The target was the chaperone modulatory protein CbpM from Halioglobus sp., or possibly one domain of it. Its site was a largely helical surface, with a nonpolar patch bordered by acidic and basic side chains.

Target sequence: MIQVTVAEFCEREGVDDELVLTLVELEIARPIAGADVREWVFDATGAHWLEKALRLQRELELEWEAVGILVDLMRQRESLRRENAALRQRLQRFLAD

Starting minibinder, 63 residues: MKLTKKEKKIIKKLYQIGLIIIALGFDDVEQYAEDDEEYEEALKEAKKEIKEVKKIYKEIIKQ

The two are predicted to dock like this:
Amino acid sequence: MIQVTVAEFCEREGVDDELVLTLVELEIARPIAGADVREWVFDATGAHWLEKALRLQRELELEWEAVGILVDLMRQRESLRRENAALRQRLQRFLAD
Amino acid sequence: MKLTKKEKKIIKKLYQIGLIIIALGFDDVEQYAEDDEEYEEALKEAKKEIKEVKKIYKEIIKQ
């Protein structure tokens, strides 16, 4: 199981732990362990969203408040796409019978 | 002409919505880009649009 500590994320991305705290407060990711920011650990899904949020902010020069809303909308879109695909698969099996 | 506090708040919300719409469009193209050229063109257009929105916002807020 791949897990990423705050220290590893900060070193890799060149950011400090105050930024990670901001990202968690914006609900971009949720730690799976740790009592405070220095001890936080993220799973693969959390690390994915942290990395994506940071990349989008850097590339598009977005304000962090906007990034928080953006990530929420992207997750909703992904959830709907998964539900749509599942429904289409069930319908296709029904019609094939 | 001076903007009220209420007007500035509304304009900032519209500005953020504009940034979000551009970013969502870019993310969608990024997911389905067939090659690096398509990706880089989408990124360039998103940056251009964001720069334009920021410029307009800054001009409005100055007044």
């Amino acid at each position: 199981m791949i897990q990423v500590t705050v220290a590893e994320f900060c070193e890799r991305e060149g950011v400090d732990d105050e930024l990670v705290l901001t990202l968690v407060e914006l609900e971009i990711a949720r730690p799976i362990a740790g009592a405070d920011v220095r001890e936080w650990v993220f799973d693969a899904t959390g690390a994915h969203w942290l990395e994506k949020a940071l990349r989008l902010q850097r590339e598009l020069e977005l304000e962090w408040e906007a990034v928080g809303i953006l990530v929420d909308l992207m997750r909703q879109r992904e959830s709907l796409r998964r539900e749509n695909a599942a429904l289409r698969q069930r319908l296709q099996r029904f019609l094939a019978d | 002409m001076k903007l009220t506090k209420k007007e500035k708040k509304i304009i900032k919300k519209l500005y953020q919505i504009g940034l979000i719409i551009i970013a969502l469009g870019f993310d969608d193209v990024e997911q389905y880009a067939e090659d690096d050229e398509e990706y880089e063109e989408a990124l360039k257009e998103a940056k251009k649009e964001i720069k334009e929105v920021k410029k307009i916002y800054k001009e409005i807020i100055k007044q």

All structures and binding effects described here were computed, not measured. The binder's first helix supplied most of the starting interface, with support from its second. Each step applied one or more swaps to the current lead, the best design up to that point.

## Step 1: positions 23, 30 and 32

The first helix received arginine in place of Ala23, glutamine in place of Glu30 and histidine in place of Tyr32. On the target, the alanine had rested against Leu70, the glutamate had paired with Arg55 and the tyrosine had grazed Arg81. The variant was predicted to bind far more weakly, and no reliable complex emerged. A long, charged arginine may have fitted poorly against the nonpolar patch, although its effect was not isolated.

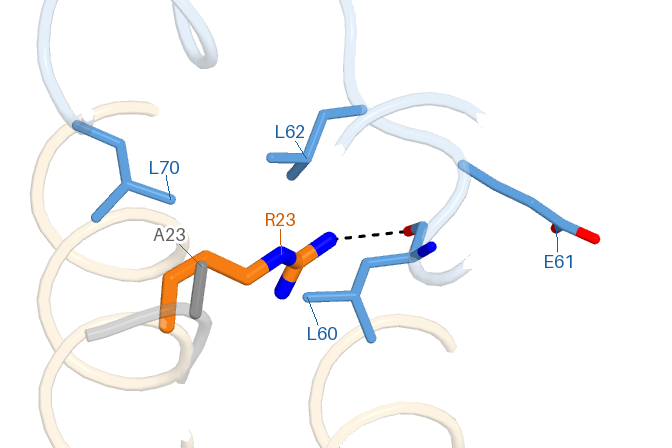
Arginine (orange) in place of Ala23 (gray), with target Leu60, Glu61, Leu62 and Leu70 (blue). These views use one predicted model apiece and draw its polar contacts as dashes; the text follows the consensus of the predictions, so the two can differ.

## Step 2: positions 16 and 24

Asparagine in place of Gln16 came with glutamate in place of Leu24. The glutamine had hydrogen-bonded to target Glu63 and Glu65, while the leucine had covered target Leu70 and Leu73. Predicted binding was much weaker, leaving the binder's placement uncertain. The cost of burying a charge between leucines was a plausible cause.

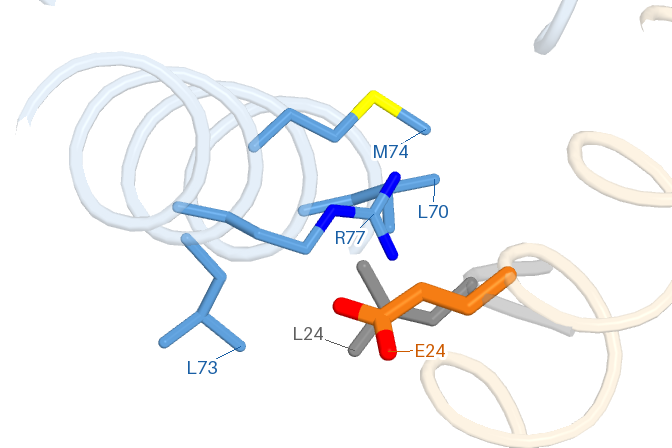
Glutamate in place of Leu24, with target Leu70, Leu73, Met74 and Arg77.

## Step 3: position 17

Leucine in place of Ile17 altered a first-helix residue with no lasting target contact. Predicted binding was essentially unchanged, and the swap was not kept. The leucine also stayed clear of the target, which probably explained the indifference.

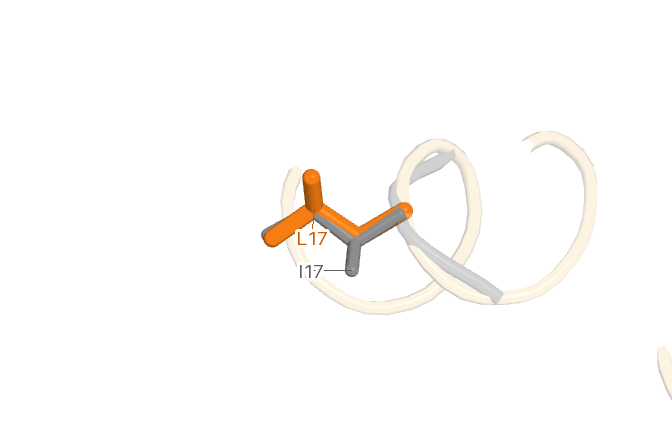
Leucine in place of Ile17, with no target residue near enough to draw.

## Step 4: positions 15, 23 and 54

This step combined isoleucine in place of Tyr15, serine in place of Ala23 and, in the second helix, proline in place of Lys54. The tyrosine had lain against target Glu63 and hydrogen-bonded to it, the alanine had met target Leu70, and the lysine had bonded to the backbone of target Glu61. The design was predicted to bind far more weakly and could not be placed reliably. Any of the swaps could have contributed, since isoleucine lacks a hydroxyl, serine adds polarity and proline disrupts helices.

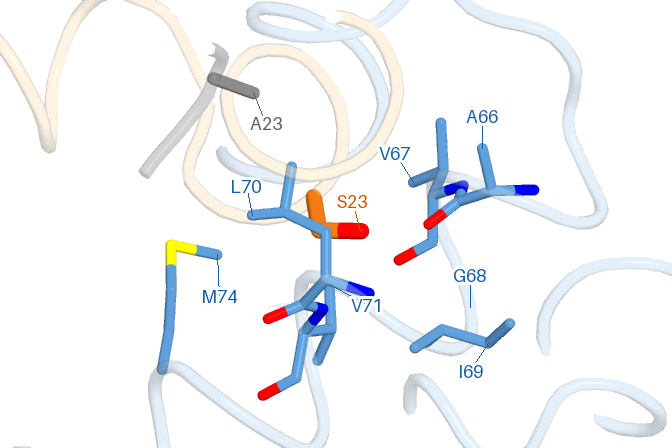
Serine in place of Ala23, laid onto the earlier design's pose, with target residues including Ala66, Leu70 and Met74.

## Step 5: positions 31 and 43

Methionine in place of Gln31 accompanied valine in place of Leu43. The glutamine had hydrogen-bonded to target Arg81, and the second-helix leucine had brushed target Glu59 and Leu60. Weaker binding was predicted. Methionine only grazed the arginine and valine only the glutamate, so the lost hydrogen bond and shorter reach may both have mattered.

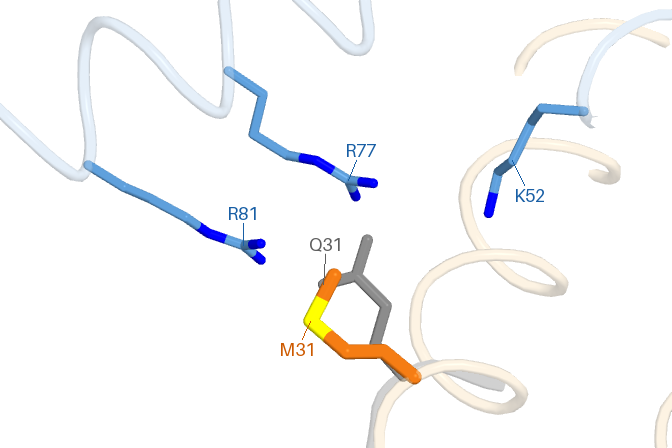
Methionine in place of Gln31, with target Lys52, Arg77 and Arg81.

## Step 6: positions 26 and 28

The first helix took tyrosine in place of Phe26, which had packed against target Leu56 and Leu60, and glutamate in place of Asp28, which had paired with target Arg81. Predicted to bind more tightly, this design became the current lead. Tyrosine preserved the ring's packing and added a hydrogen bond to target Glu59, while the longer acid reached both Arg77 and Arg81 of the target. Either gain could have been responsible.

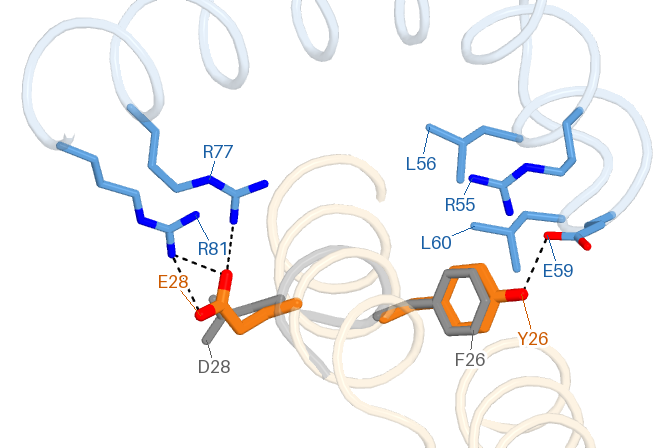
Tyrosine in place of Phe26 and glutamate in place of Asp28, with target Leu56, Glu59, Leu60, Arg77 and Arg81.

## Step 7: positions 16, 19 and 54

The swaps were serine in place of Gln16, tyrosine in place of Leu19 and arginine in place of Lys54. On the target, the glutamine had by now only skimmed Glu63 and Glu65, the leucine had grazed Leu62, and the lysine had held the Glu61 backbone. Together they were predicted to weaken binding. Arginine kept the backbone bond and the other contacts remained faint, offering no clear explanation.

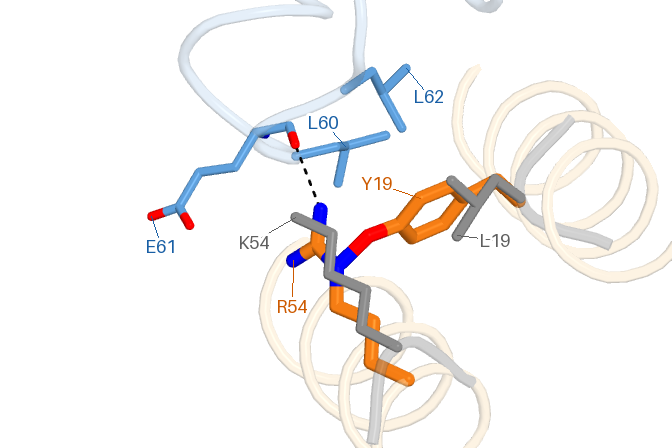
Arginine in place of Lys54 and tyrosine in place of Leu19, with target Leu60, Glu61 and Leu62.

## Step 8: position 26

Glycine was tried in place of Tyr26, whose ring had covered target Leu56 and Leu60 and whose hydroxyl had bonded to target Glu59. The variant was predicted to bind much more weakly, with no dependable bound arrangement. Removing the side chain presumably cost both interactions, and glycine's flexibility may also have loosened the helix.

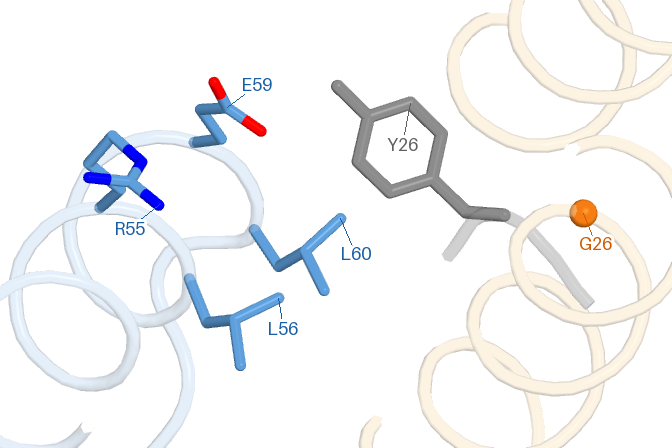
Glycine in place of Tyr26, with target Arg55, Leu56, Glu59 and Leu60.

## Step 9: positions 12, 16 and 31

Arginine in place of Lys12, leucine in place of Gln16 and glutamate in place of Gln31 all fell on the first helix. The lysine had lacked a steady partner, binder Gln16 had skimmed target Glu63 and Glu65, and binder Gln31 had brushed target Lys52, Arg77 and Arg81. Tighter binding was predicted, and all three swaps were carried forward. On the target, Glu63 and Glu65 formed salt bridges with the new arginine, Glu65 and Ala66 met the leucine, and Arg81 paired with the glutamate. Better charge matching and packing apparently outweighed a lost contact between binder Asp27 and target Met74.

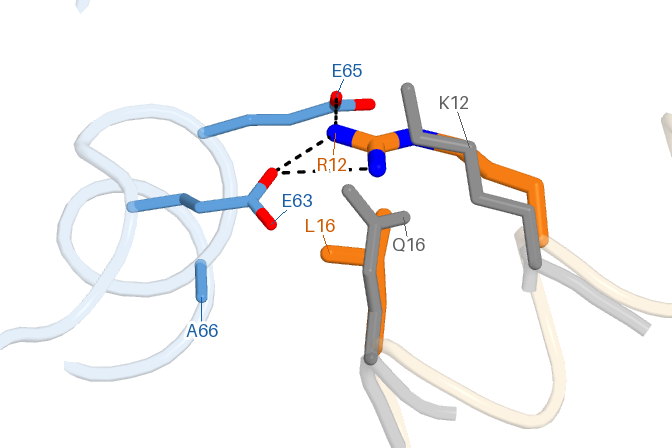
Leucine in place of Gln16 and arginine in place of Lys12, with target Glu63, Glu65 and Ala66.

## Step 10: position 26

Aspartate in place of Tyr26 exchanged the residue that had engaged target Leu56, Glu59 and Leu60. This design was predicted to bind far more weakly. Aspartate scarcely reached target Leu60, although binder Leu43 now packed there. As with glycine, the missing ring was the likely cost, perhaps compounded by repulsion from target Glu59.

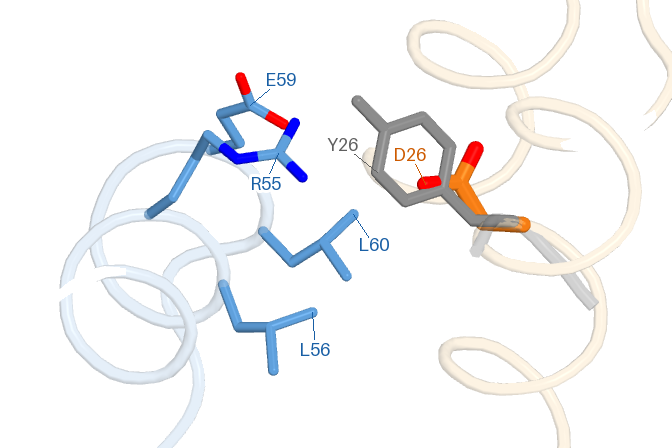
Aspartate in place of Tyr26, with target Arg55, Leu56, Glu59 and Leu60.

## Step 11: positions 32 and 54

Asparagine in place of Tyr32 was paired with arginine in place of Lys54. The tyrosine had grazed target Arg81, and the lysine had bonded to the target's Glu61 backbone. The result was predicted to bind more tightly and became the current lead. Asparagine found no steady partner, whereas arginine kept the backbone bond and added a salt bridge to target Glu63. Elsewhere, binder Leu19, Leu24 and Asp27 gained packing against target Leu62, Leu73 and Met74 respectively, while binder Arg12 lost target Glu63 and binder Leu16 lost target Ala66. The new bridge may have helped, but its absence in step 7 suggested a dependence on context.

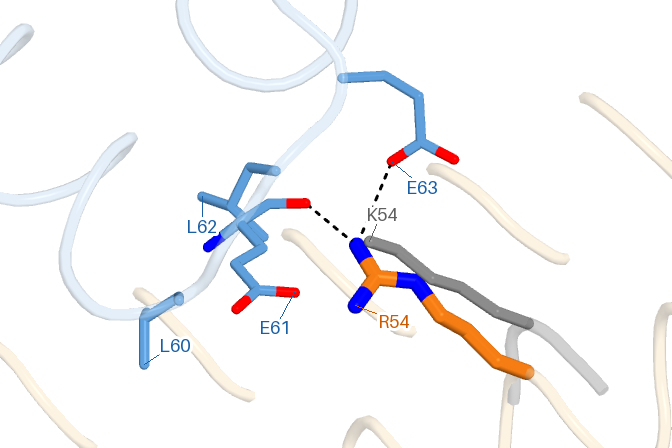
Arginine in place of Lys54, with target Leu60, Glu61, Leu62 and Glu63.

## Step 12: positions 12 and 20

Glutamine in place of Arg12 came with leucine in place of Ile20. The arginine had paired with target Glu65, and the first-helix isoleucine had sat against target Ala66, Ile69 and Leu70. Predicted binding weakened. The salt bridge vanished, the new leucine missed target Ala66, and binder Leu16 slipped off target Glu65. Losing the charge pair was a plausible cause, though inseparable from the altered shape at position 20.

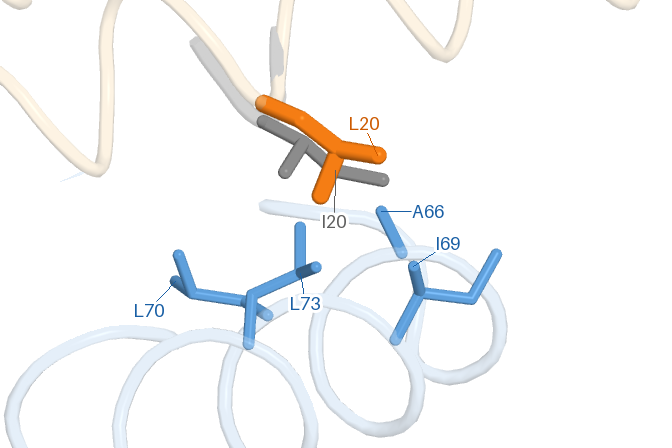
Leucine in place of Ile20, with target Ala66, Ile69, Leu70 and Leu73.

## Step 13: positions 24 and 47

This step put glutamine in place of Leu24 and asparagine in place of Lys47. The leucine had covered target Leu70 and Leu73, with a backbone hydrogen bond to target Arg77, while the second-helix lysine had skimmed target Glu59. The variant was predicted to bind more weakly. Glutamine retained only target Leu70, which binder Ile20 no longer packed against. Asparagine's new bond to the target's Glu59 backbone apparently failed to offset the thinner nonpolar packing.

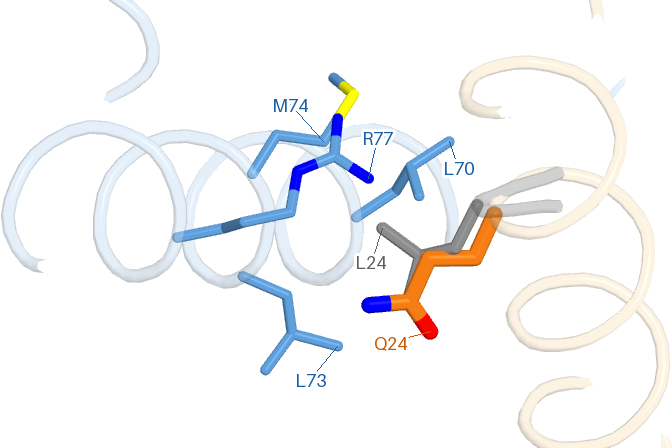
Glutamine in place of Leu24, with target Leu70, Leu73, Met74 and Arg77.

## Step 14: position 20

Glutamate was introduced in place of Ile20, which had faced target Ala66, Ile69 and Leu70. Much weaker binding was predicted. The glutamate kept the first two contacts but lost the third, and binder Leu24 lost target Leu73. A carboxylate probably gave up water here without finding a compensating charge.

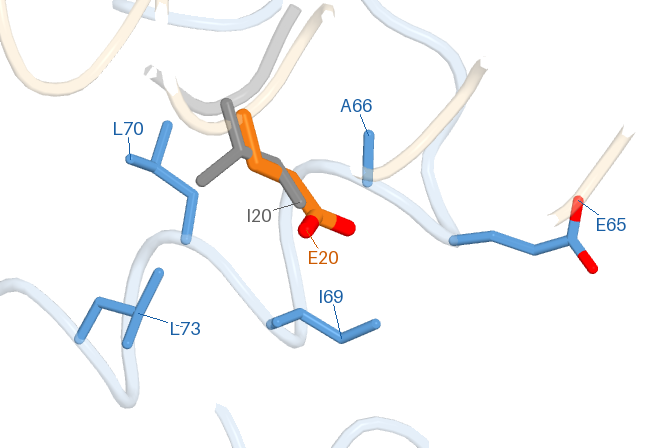
Glutamate in place of Ile20, with target Glu65, Ala66, Ile69, Leu70 and Leu73.

## Step 15: position 27

Glutamate in place of Asp27 lengthened a first-helix acid that had bridged target Lys52 and Arg77 and touched target Met74. Predicted binding stayed about level, so the current lead stood. Glutamate kept those contacts and added packing against target Lys52 and Leu56, while binder Glu31 switched from target Arg81 to target Lys52. Charge seemed to matter more than length.

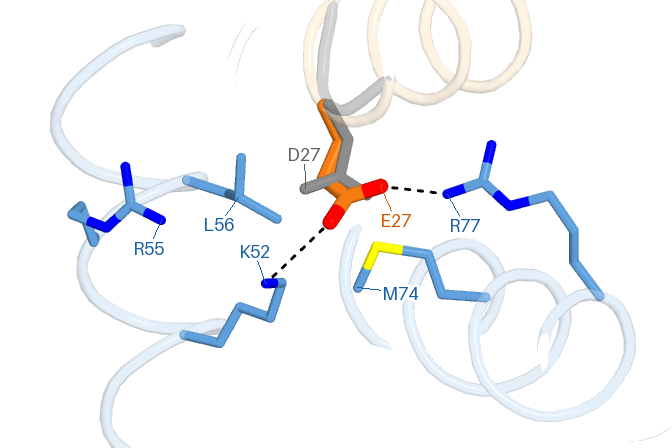
Glutamate in place of Asp27, with target Lys52, Leu56, Met74 and Arg77.

## Step 16: position 20

Alanine was tried in place of Ile20, the partner of target Ala66, Ile69 and Leu70. The design was predicted to bind more tightly and took over as the current lead. Alanine still met target Ile69 and Leu70, and binder Leu24 gained target Met74. A small nonpolar side chain may have let the helix settle more snugly than isoleucine, leucine or glutamate allowed.

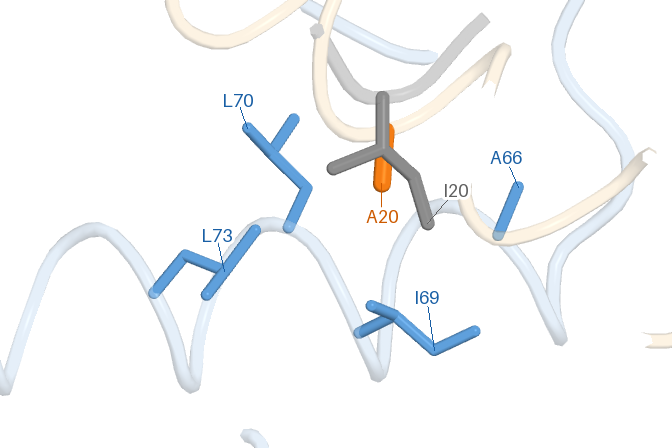
Alanine in place of Ile20, with target Ala66, Ile69, Leu70 and Leu73.

## Step 17: positions 23 and 24

Phenylalanine in place of Ala23 accompanied tyrosine in place of Leu24. Both old residues had touched target Leu70, with the leucine also reaching target Leu73, Met74 and Arg77. The prediction was for far weaker binding. Tyrosine kept the leucine's partners, and phenylalanine extended to target Leu56 and Leu60, but binder Tyr26 lost its packing against target Glu59 and Leu60. Despite new contacts from binder Glu31, Lys47 and Ile50, the added bulk may have crowded that ring out of position.

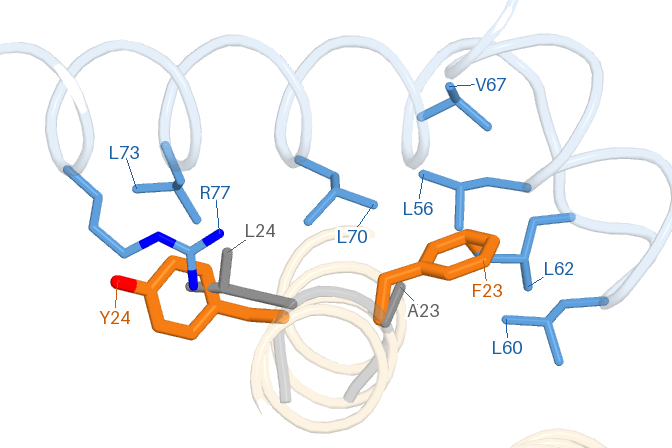
Tyrosine in place of Leu24 and phenylalanine in place of Ala23, with target Leu56, Leu60, Leu70 and Leu73.

## Step 18: positions 11 and 39

Valine in place of Ile11 was combined with arginine in place of Tyr39. The isoleucine had made no lasting target contact, while the second-helix tyrosine had hydrogen-bonded to target Glu59. Predicted binding hardly moved, and neither swap was retained. Neither new residue engaged the target steadily, but binder Leu19 gained target Ala66. The tyrosine's bond thus appeared dispensable or readily compensated.

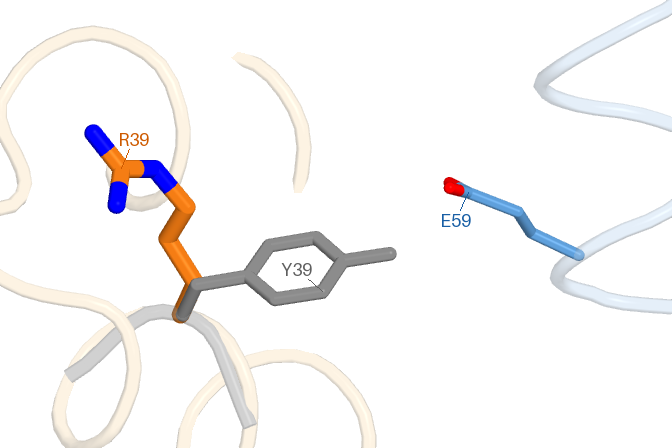
Arginine in place of Tyr39, with target Glu59.

## Step 19: positions 30, 39 and 46

The binder received valine in place of Glu30, glutamate in place of Tyr39 and leucine in place of Ala46. On the target, the old residues had respectively paired with Arg55, bonded to Glu59 and grazed Leu60. This variant was predicted to bind more weakly. Leucine packed against target Leu60 from the second helix, but the other two positions disengaged. Binder Tyr26 also lost its bond to target Glu59, and binder Glu28 its bridge to target Arg77. These polar losses probably outweighed the extra packing.

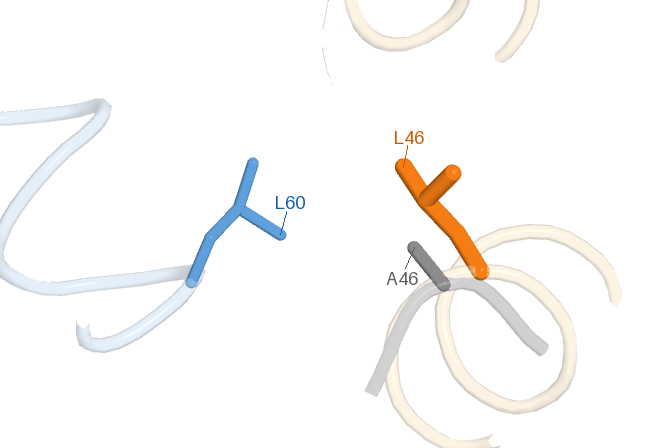
Leucine in place of Ala46, with target Leu60.

## The resulting design

The best design was that of step 16, which also carried the swaps from steps 6, 9 and 11. It was predicted to bind far more tightly than the starting binder, with a confidently modelled interface.

Final sequence: MKLTKKEKKIIRKLYLIGLAIIALGYDEVEENAEDDEEYEEALKEAKKEIKEVRKIYKEIIKQ

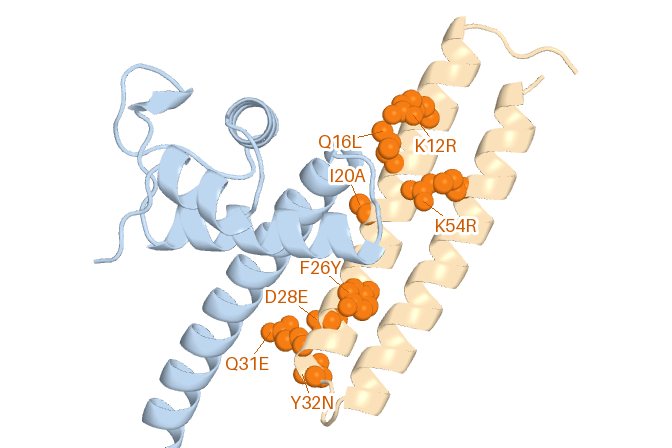
The whole final complex, with the target pale blue, the binder pale orange and side chains that differ from the start as orange spheres.

Overall, the predictions favored a closely fitting nonpolar face on the binder's first helix. Small Ala20 and Ala23 lay against target Leu70, Leu24 extended across target Leu73 and Met74, and Leu16 and Leu19 continued the packing. Binder position 26 was best served by an aromatic ring over target Leu56 and Leu60, with tyrosine also bonding to target Glu59.

Around this core, the predictions favored complementary charges, although most arrived in combined swaps. Binder arginines at 12 and 54 faced target Glu65 and Glu63, while acids at 27, 28, 30 and 31 met the target's basic group of Lys52, Arg55, Arg77 and Arg81. Binder positions 11, 17 and 39 tolerated some change. The features to avoid, seen alone or in combination in designs predicted to bind more weakly, were an acid at 20, polar residues at 24, bulk or polarity at 23, proline within the second helix and loss of the ring at 26.